The binder described here is a nanobody, a single antibody domain that reaches its target mainly through three loops, CDR1, CDR2 and CDR3. The target is a nucleotidyl transferase domain-containing protein from Alphaproteobacteria. Its chosen site poses a mixed chemical problem. Greasy side chains on neighbouring strands form a surface that rewards close, water-excluding contact, while the surrounding loops and strands carry both acidic and basic groups. A good binder must fill the first without leaving the second unmatched. The structures and binding effects below are all computed, plausible but untested by experiment.

Target sequence: MKKSYKAVMITLRPVVWAASEGSRRHPLTSPEQQQKFISFLDMDSSFQDTLERVSDPEFLAPLIVTTNALASAVQDQCDDIAYDYEEMLILPEGHSSSHALQEAANWARARGESFPLVFCPSDHFIADQAAFLRAVLDAAQTAEKGYLVCFGVIADWAQAGQNYIEVGLRLDAAYSGHKVQSFLAHASAEQAHNAVKAGRFVWHAGMVCATPDVVLEECRELNVPLEVGMLSHSEKLCVVSLLTAWADLSHWPGIWKALSFIET

Starting nanobody sequence: EVQLVESGGGLVQAGGSLRLFCAASGFTVSDYTMAWLRQAPGKRREWVALINPGGSTLYADSVKDRFTISRDNAKNTVSLQMNSLKPEDTAIYFCARIDDFFFDLWGQGTQVTVSS

This is the structural model for those sequences.
């Protein structure tokens, strides 16, 4: 069966989350030992990479969610690349991803917007723009059906603390999207080992796609990560594949993973 | 008819190299994510390498830096260059087309045997 994404046009708005130290900065290191690493990452910030990633003509201008402490730096980064965003939402210091997504949904609903939001952390590495675009468009189609959609990347090894998605049955033969059988938020070492051994689990890539109404219906708790307060409880949870190199750049292991995709 | 046909398998000494080929008919390989998988005796089928429509690739950790997946759009083929082969690489190798999280088209497989 052949998939066709050209037959359906979906309006969607990215929500770029720029509220942690990792979203604006990569870990600083000794200049001498890691000059190539720093030179690679100092050319662009992960935040600017995220803005460029969501600049595709298929997307509306993004919302940016940040804090008062970071707002000036976020604006400077946007100005450096002449980037036009829809609006910057300022949330309290230390707010959770659940809070960020809920406020974006409230903003959208107040404006009468019912089309999907795509929540994008700004401290992740995604190597293939075409794969990203395909996954987001698949997710938006699925979200239009009333689902809460997460993005699955290949889980190569057992990693404790990672979020695992058990892929279930496909929703529709005409487009991608699978029901999530189970969601393992912040997996224990035993859970991670079992998930990788079972072979039907993927890692949660940190992105979520849903309509404003679905976000507000499924969010149970503001003060925890969305994986805990929303994804782990939802009976509307579906997953689309993101078949590309991916890494979380908020810490050194993620940065080393990203370098391994680029240098070799 | 839509199908995948693998070739290039055989017996090879440890440390050697082998190149597998996958010929596709009935569809264009560059429109899909294409993959190689393998199944060793008594083991589950495991993913080895993939190539996206845009040309980007991803490898399982066990074969990274030893295996290279590539695509020839003019010949509508996908290939797997396997270097520095180890006895644990012994398996039936399958070419497959990915549709989301599952493989919706398979070849019949080609045997690769690595002897010490």
């Amino acid at each position: 069966m052949k998939k066709s994404y050209k037959a359906v046009m979906i309006t969607l708005r990215p929500v770029v989350w720029a509220a942690s130290e990792g979203s604006r900065r990569h870990p600083l290191t000794s200049p001498e030992q890691q000059q190539k690493f720093i030179s690679f990452l100092d050319m662009d910030s992960s935040f600017q990479d995220t803005l460029e990633r969501v600049s595709d003509p298929e997307f509306l201008a993004p919302l940016i969610v940040t804090t008062n402490a970071l707002a000036s730096a976020v604006q400077d980064q946007c100005d450096d690349i002449a980037y036009d965003y829809e609006e910057m939402l300022i949330l309290p210091e230390g707010h959770s991803s659940s809070h960020a997504l809920q406020e974006a949904a409230n903003w959208a609903r107040a404006r009468g917007e019912s089309f999907p939001l795509v929540f994008c952390p700004s401290d992740h590495f995604i190597a293939d723009q075409a794969a990203f675009l395909r996954a987001v468009l698949d997710a938006a189609q699925t979200a239009e059906k009333g689902y809460l959609v997460c993005f699955g990347v290949i889980a190569d090894w057992a990693q404790a603390g990672q979020n695992y998605i058990e892929v279930g049955l496909r929703l529709d033969a005409a487009y991608s999207g699978h029901k999530v059988q189970s969601f393992l938020a912040h997996a224990s070492a035993e859970q991670a080992h079992n998930a990788v051994k079972a072979g039907r689990f993927v890692w949660h890539a940190g992105m979520v796609c849903a309509t404003p109404d679905v976000v507000l219906e499924e969010c149970r708790e503001l003060n925890v990560p969305l994986e805990v307060g929303m994804l782990s409880h939802s009976e509307k949870l579906c997953v689309v594949s993101l078949l590309t190199a991916w890494a979380d750049l908020s810490h050194w292991p993620g940065i080393w993973k990203a370098l391994s995709f680029i240098e070799t | 008819e839509v199908q995948l046909v693998e070739s290039g398998g055989g017996l090879v000494q440890a440390g050697g190299s082998l190149r597998l080929f996958c010929a596709a008919s009935g569809f264009t390989v560059s429109d899909y994510t294409m993959a190689w998988l393998r199944q060793a005796p008594g083991k589950r089928r495991e993913w080895v390498a993939l190539i996206n429509p845009g040309g980007s690739t991803l490898y399982a950790d066990s074969v990274k830096d030893r295996f290279t997946i590539s695509r020839d759009n003019a010949k509508n083929t996908v290939s797997l260059q396997m270097n520095s082969l180890k006895p644990e690489d012994t398996a039936i190798y399958f070419c497959a087309r990915i549709d989301d999280f599952f493989f919706d088209l398979w070849g019949q497989g080609t045997q690769v045997t690595v002897s010490s």

Residues are numbered sequentially along each chain, not by an antibody scheme. In the starting model, F101 of CDR3 sat among the target's G152, V167, H178, V202, V239, V240 and S241. Beside it, the binder's D100 formed salt bridges with the target's K3 and R170. In CDR2, N52 and S56 hydrogen-bonded to the target's D128. This nanobody was the first baseline.

## Variant 1: N52I

In terms of predicted binding, N52I was a step backward from the baseline. In CDR2, N52 had hydrogen-bonded to the target's D128 and to the backbone of its L243. The model could not place I52 reliably, so its new contacts are unknown. A likely reason for the loss is that isoleucine's hydrocarbon side chain cannot form hydrogen bonds. The baseline kept N52.

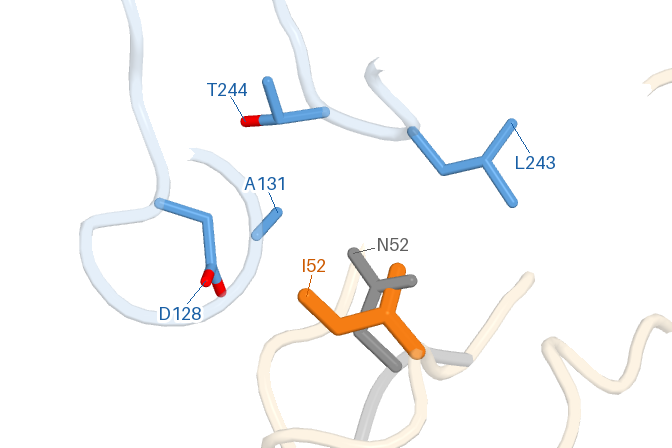
Close-up of N52I, with the old side chain in gray, the new one in orange and target residues including D128 and L243 in blue. Throughout, dashed lines are the polar contacts of just the one model drawn; the text goes by what most predictions agree on, which may be fewer bonds.

## Variant 2: D104L

The D104L variant passed through the same check, and its predicted affinity went down. D104 lies late in CDR3 and had made no steady contact with the target; L104 could not be positioned with confidence. The contacts therefore do not explain the result. The baseline was unchanged.

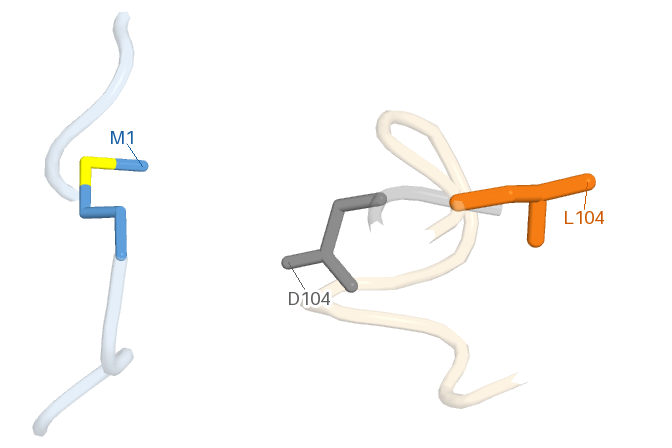
Close-up of D104L, laid onto the earlier design's pose, with target residue M1 drawn.

## Variant 3: F101L

According to the prediction, the F101L variant bound the target worse than the baseline did. F101, in CDR3, had packed against G152, V167, H178, V202, V239, V240 and S241 of the target. No trustworthy placement emerged for L101. Leucine is also hydrophobic, but it is smaller and lacks an aromatic ring, so it probably filled this broad pocket less well. F101 stayed.

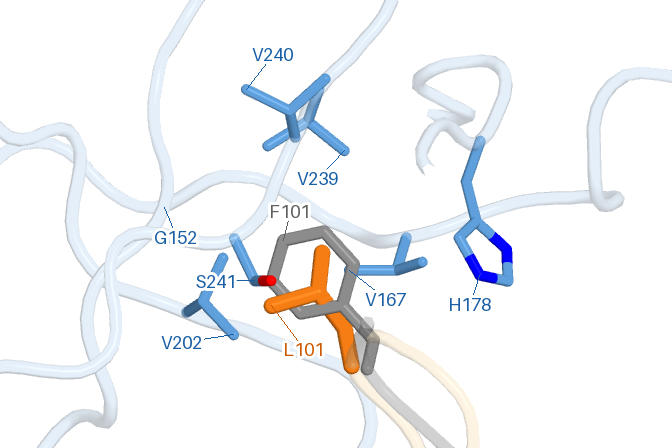
Close-up of F101L, with target residues including V167, H178, V202, V239 and V240.

## Variant 4: Y32F

Checked computationally, Y32F looked like a wash against the baseline. Y32, in CDR1, had packed against the target's K2, and F32 did the same. The mutation removes only a hydroxyl group, for which no hydrogen bond to the target had been modelled, so little was probably lost. With no predicted gain, the baseline retained Y32.

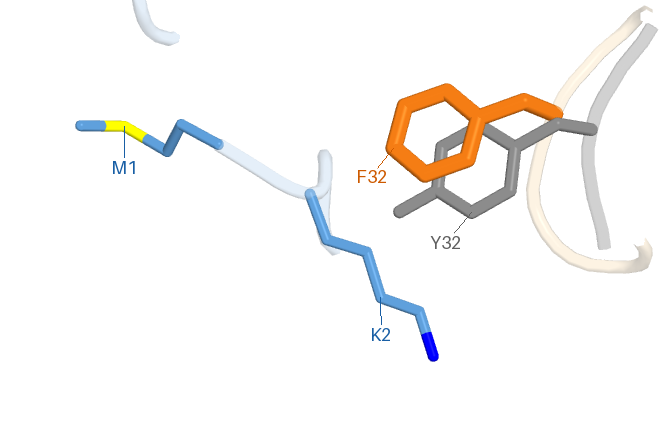
Close-up of Y32F, with target residues M1 and K2.

## Variant 5: N52D, F101M and F102G

This variant combined three mutations, N52D in CDR2 with F101M and F102G in CDR3, and together they were predicted to weaken binding relative to the baseline. N52 had hydrogen-bonded to the target's D128 and the backbone of L243, F101 had filled the strand pocket, and F102 had packed on H178. None of the replacements had a dependable modelled position. One plausible contribution is repulsion, since D52 would bring a negative charge towards the acidic D128. The shares of the three mutations cannot be separated, and none was carried forward.

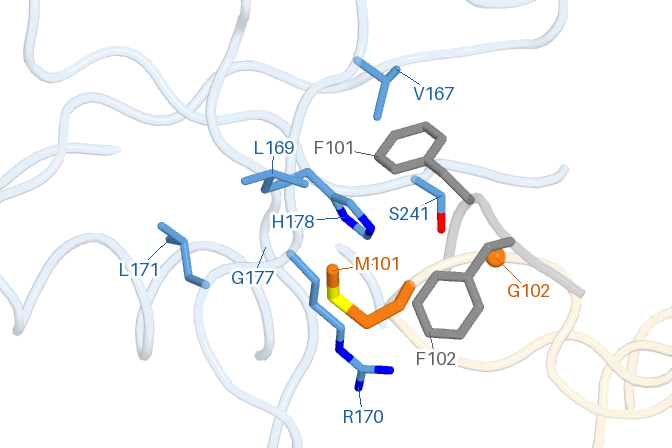
Close-up of F101M and F102G, laid onto the earlier design's pose, with target residues including V167, R170, H178 and S241.

## Variant 6: S56A

For S56A, the predicted change in binding was a decrease from the baseline. S56, in CDR2, had both hydrogen-bonded to the target's D128 and packed against it. The position of A56 was too uncertain to interpret. Alanine has no hydroxyl group, so losing that hydrogen bond is the likely cost. S56 remained in the baseline.

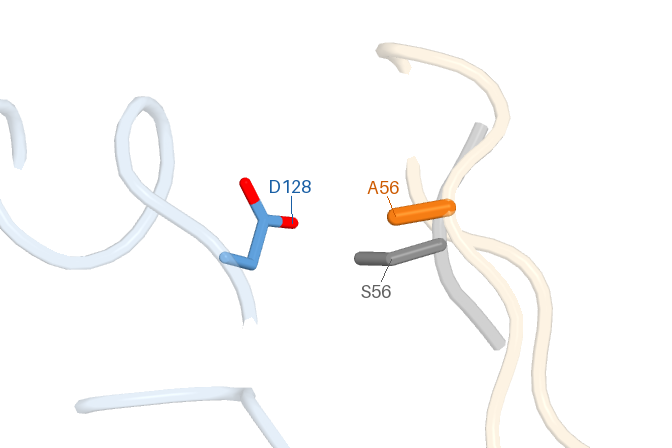
Close-up of S56A, with target residue D128.

## Variant 7: N52Y, P53I and S56T

Three CDR2 mutations were made together: N52Y, P53I and S56T. In terms of predicted binding, the combination was an improvement over the baseline.

N52 and S56 gave up their side-chain hydrogen bonds to D128, and N52 also lost its bond to the backbone of L243. In exchange, Y52 packed across the target's L243, T244 and A245. I53 only brushed D128, where P53 had made slight contact with R134, and T56 lightly touched A127 and A245.

The whole pose also shifted. The backbone of the binder's G54 gained a hydrogen bond to D128, L58 moved from A245 to F261, and F102 gained contact with R200, while T33 and W47 lost their contacts with L243 and I154. The large aromatic face of Y52 may have repaid the lost hydrogen bonds, but the gain belongs to the set, not to any one mutation. All three entered the new baseline.

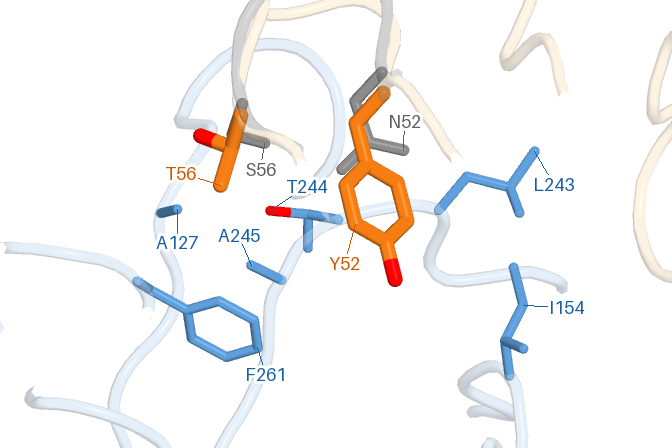
Close-up of N52Y and S56T, with the old binder laid onto the new pose and target residues including L243, T244, A245 and F261.

## Variant 8: D100L

D100L was run against the new baseline, and its predicted affinity fell. D100, in CDR3, had formed salt bridges with the target's K3 and R170, packed on S176 and H178, and made a backbone hydrogen bond to S241. L100 could not be placed securely. Leucine carries no charge, so it could not replace the salt bridges, a probable cause of the loss. D100 was kept.

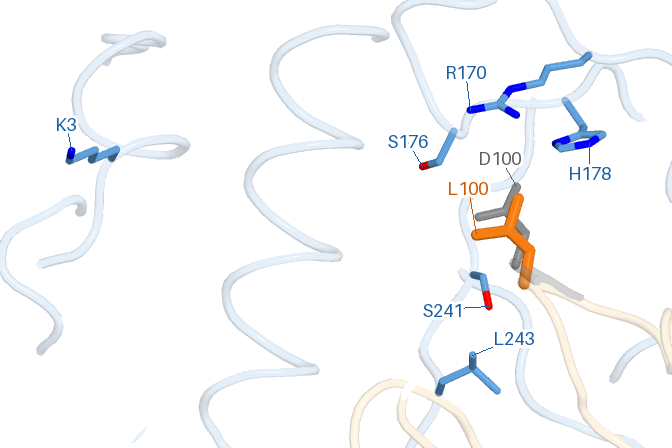
Close-up of D100L, with target residues including K3, R170, S176, H178 and S241.

## Variant 9: D100V

According to the prediction, the D100V variant bound the target worse than the same baseline. The contacts at stake were again the salt bridges to K3 and R170, the packing on S176 and H178, and the backbone hydrogen bond to S241. V100 had no well-defined position either. Valine is smaller than leucine but equally uncharged, so the missing negative charge again offers the simplest explanation. D100 stayed in the baseline.

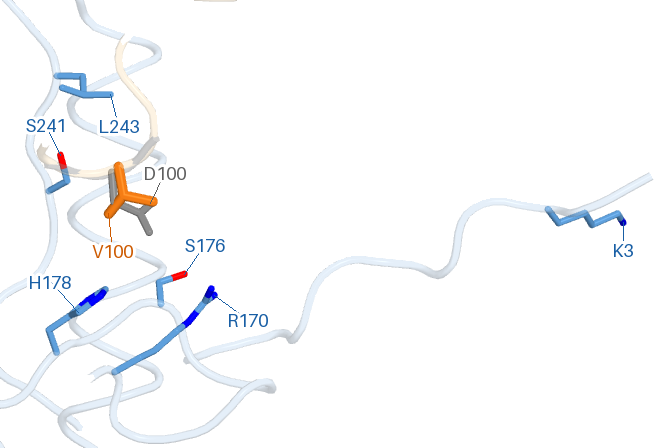
Close-up of D100V, with target residues including K3, R170, S176, H178 and S241.

## Variant 10: Y52N, I53S and T56V

This variant changed three CDR2 positions at once: Y52N, which restored the starting residue, I53S and T56V. Checked computationally, it looked like a severe downgrade from the baseline. Y52 had packed on the target's L243, T244 and A245, whereas I53 and T56 had made only light contacts. The model gave no firm position for any replacement. Losing the tyrosine's large aromatic surface may have contributed most, though the combination cannot prove it. All three mutations were dropped.

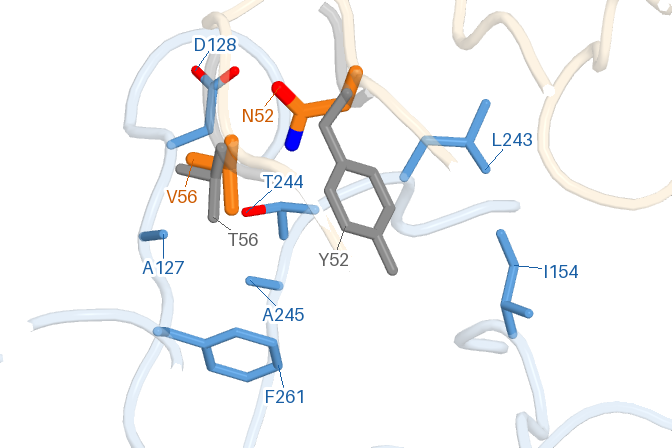
Close-up of Y52N and T56V, laid onto the earlier design's pose, with target residues including D128, L243, T244 and A245.

## Variant 11: I98V

I98V was predicted to strengthen binding relative to the baseline. At the start of CDR3, I98 had packed on the target's L243, and the slightly smaller V98 kept that contact. Elsewhere, I53 gained contacts with A130 and A131, and F101 with G152, while Y52 lost A245, D100 lost S176 and F102 lost V167. These mixed gains and losses do not clearly explain the improvement. V98 joined the baseline.

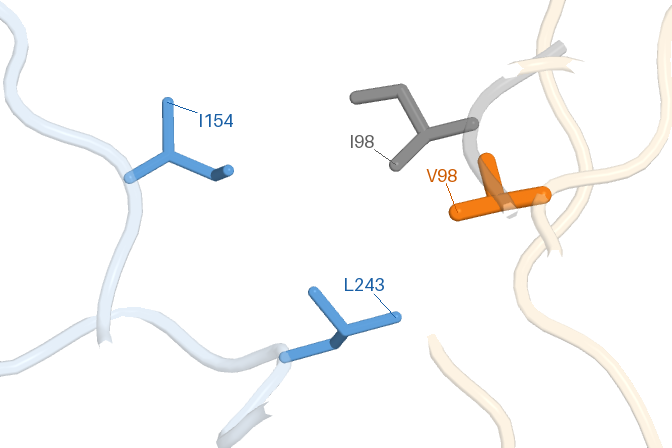
Close-up of I98V, with target residues I154 and L243.

## Variant 12: L58Q

For L58Q, the predicted change in binding was an increase over the baseline. L58, at the end of CDR2, had packed on the target's F261. Q58 kept that contact and added a hydrogen bond to D156. An uncharged polar side chain probably suits this spot because it can pair with the acidic D156 without repelling it.

The pose shifted as well: W47 gained contact with D156, L50 with I154 and Y52 with A245. In return, D31 lost a backbone hydrogen bond to R134, Y52 its contact with D128, and I53 its contact with A130. Q58 was carried forward.

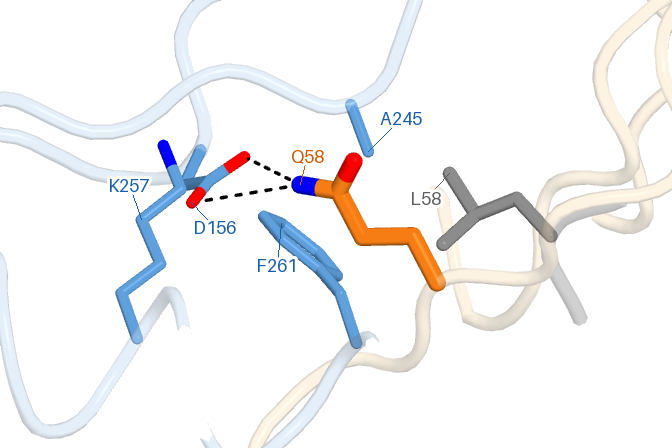
Close-up of L58Q, with target residues D156, A245, K257 and F261.

## Variant 13: D31E

In terms of predicted binding, D31E was neither a gain nor a loss relative to the baseline. D31, in CDR1, had barely reached the target's K2, while the longer E31 packed against it. Both residues are acidic and suit a lysine neighbour, so the mutation preserved the charge, and the closer contact brought no predicted benefit. The baseline kept D31.

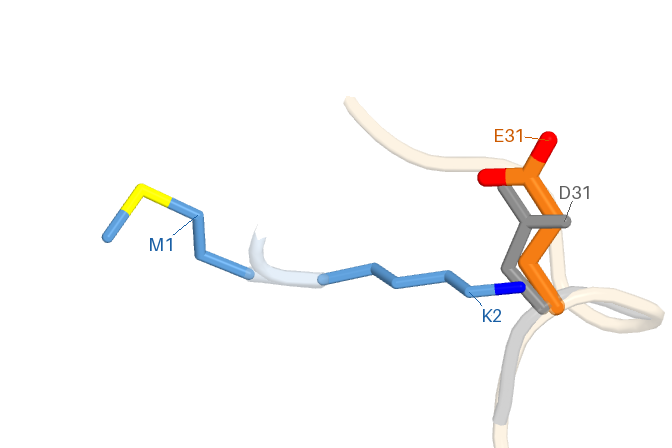
Close-up of D31E, with target residues M1 and K2.

## Variant 14: F101I

The F101I variant went through the same check, and its predicted affinity dropped sharply below the baseline. F101 had packed on the target's V167, H178, V202, V239, V240 and S241. The modelled location of I101 was not reliable. Like leucine, isoleucine is hydrophobic but lacks the size and flat ring of phenylalanine, which probably left the pocket poorly filled. F101 was retained.

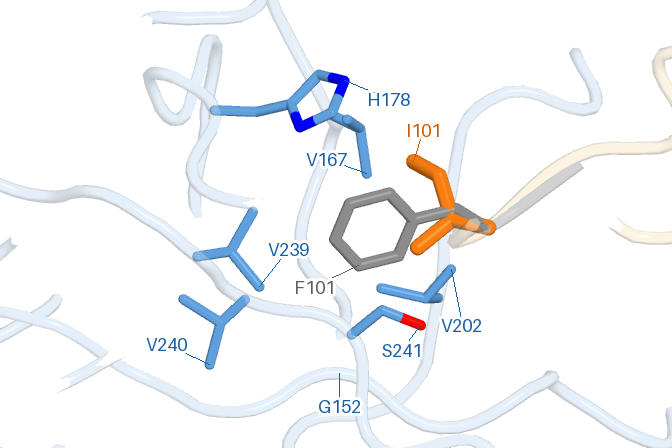
Close-up of F101I, laid onto the earlier design's pose, with target residues including V167, H178, V202, V239 and V240.

## What this target wants from a binder

The best design was the baseline reached with L58Q. It carried N52Y, P53I, S56T, L58Q and I98V, and was predicted to bind far better than the starting nanobody, with moderate confidence in its modelled interface.

Final nanobody sequence: EVQLVESGGGLVQAGGSLRLFCAASGFTVSDYTMAWLRQAPGKRREWVALIYIGGTTQYADSVKDRFTISRDNAKNTVSLQMNSLKPEDTAIYFCARVDDFFFDLWGQGTQVTVSS

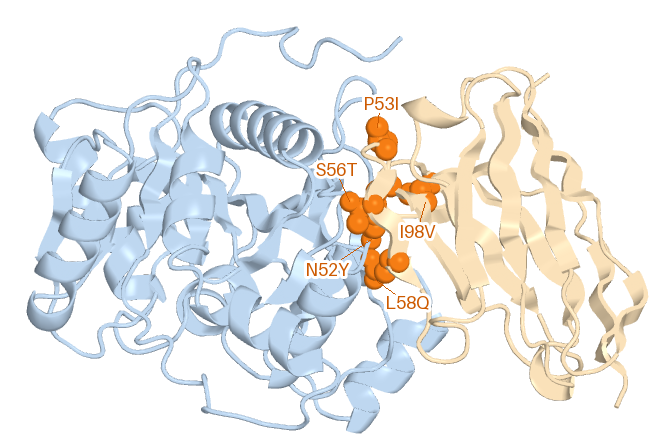
The whole final complex, with the target in pale blue, the binder in pale orange and the side chains that differ from the start as orange spheres.

The predictions favor a large aromatic side chain at position 101, set among the target's V167, H178, V202, V239 and V240. Leucine and isoleucine both fell short there, and methionine did no better as part of a triple mutation. Next to it, position 100 favors an acidic residue facing R170; neither uncharged replacement was predicted to hold up.

In CDR2, position 52 appears to favor tyrosine against L243, T244 and A245, though that lesson comes from combined mutations. Position 56 seems to prefer a small residue with a hydroxyl group: alanine alone was predicted to be worse, while threonine and valine were tried only in combinations. Position 58 favors glutamine, which can meet both D156 and F261. At position 98, valine is favored over isoleucine beside L243, for reasons the contacts leave open.

The predictions advise against trimming the aromatic at 101, removing the charge at 100, or placing leucine at 104, even though D104 showed no steady contact. Positions 31 and 32, near K2, tolerated the conservative changes tried and offered no predicted gain.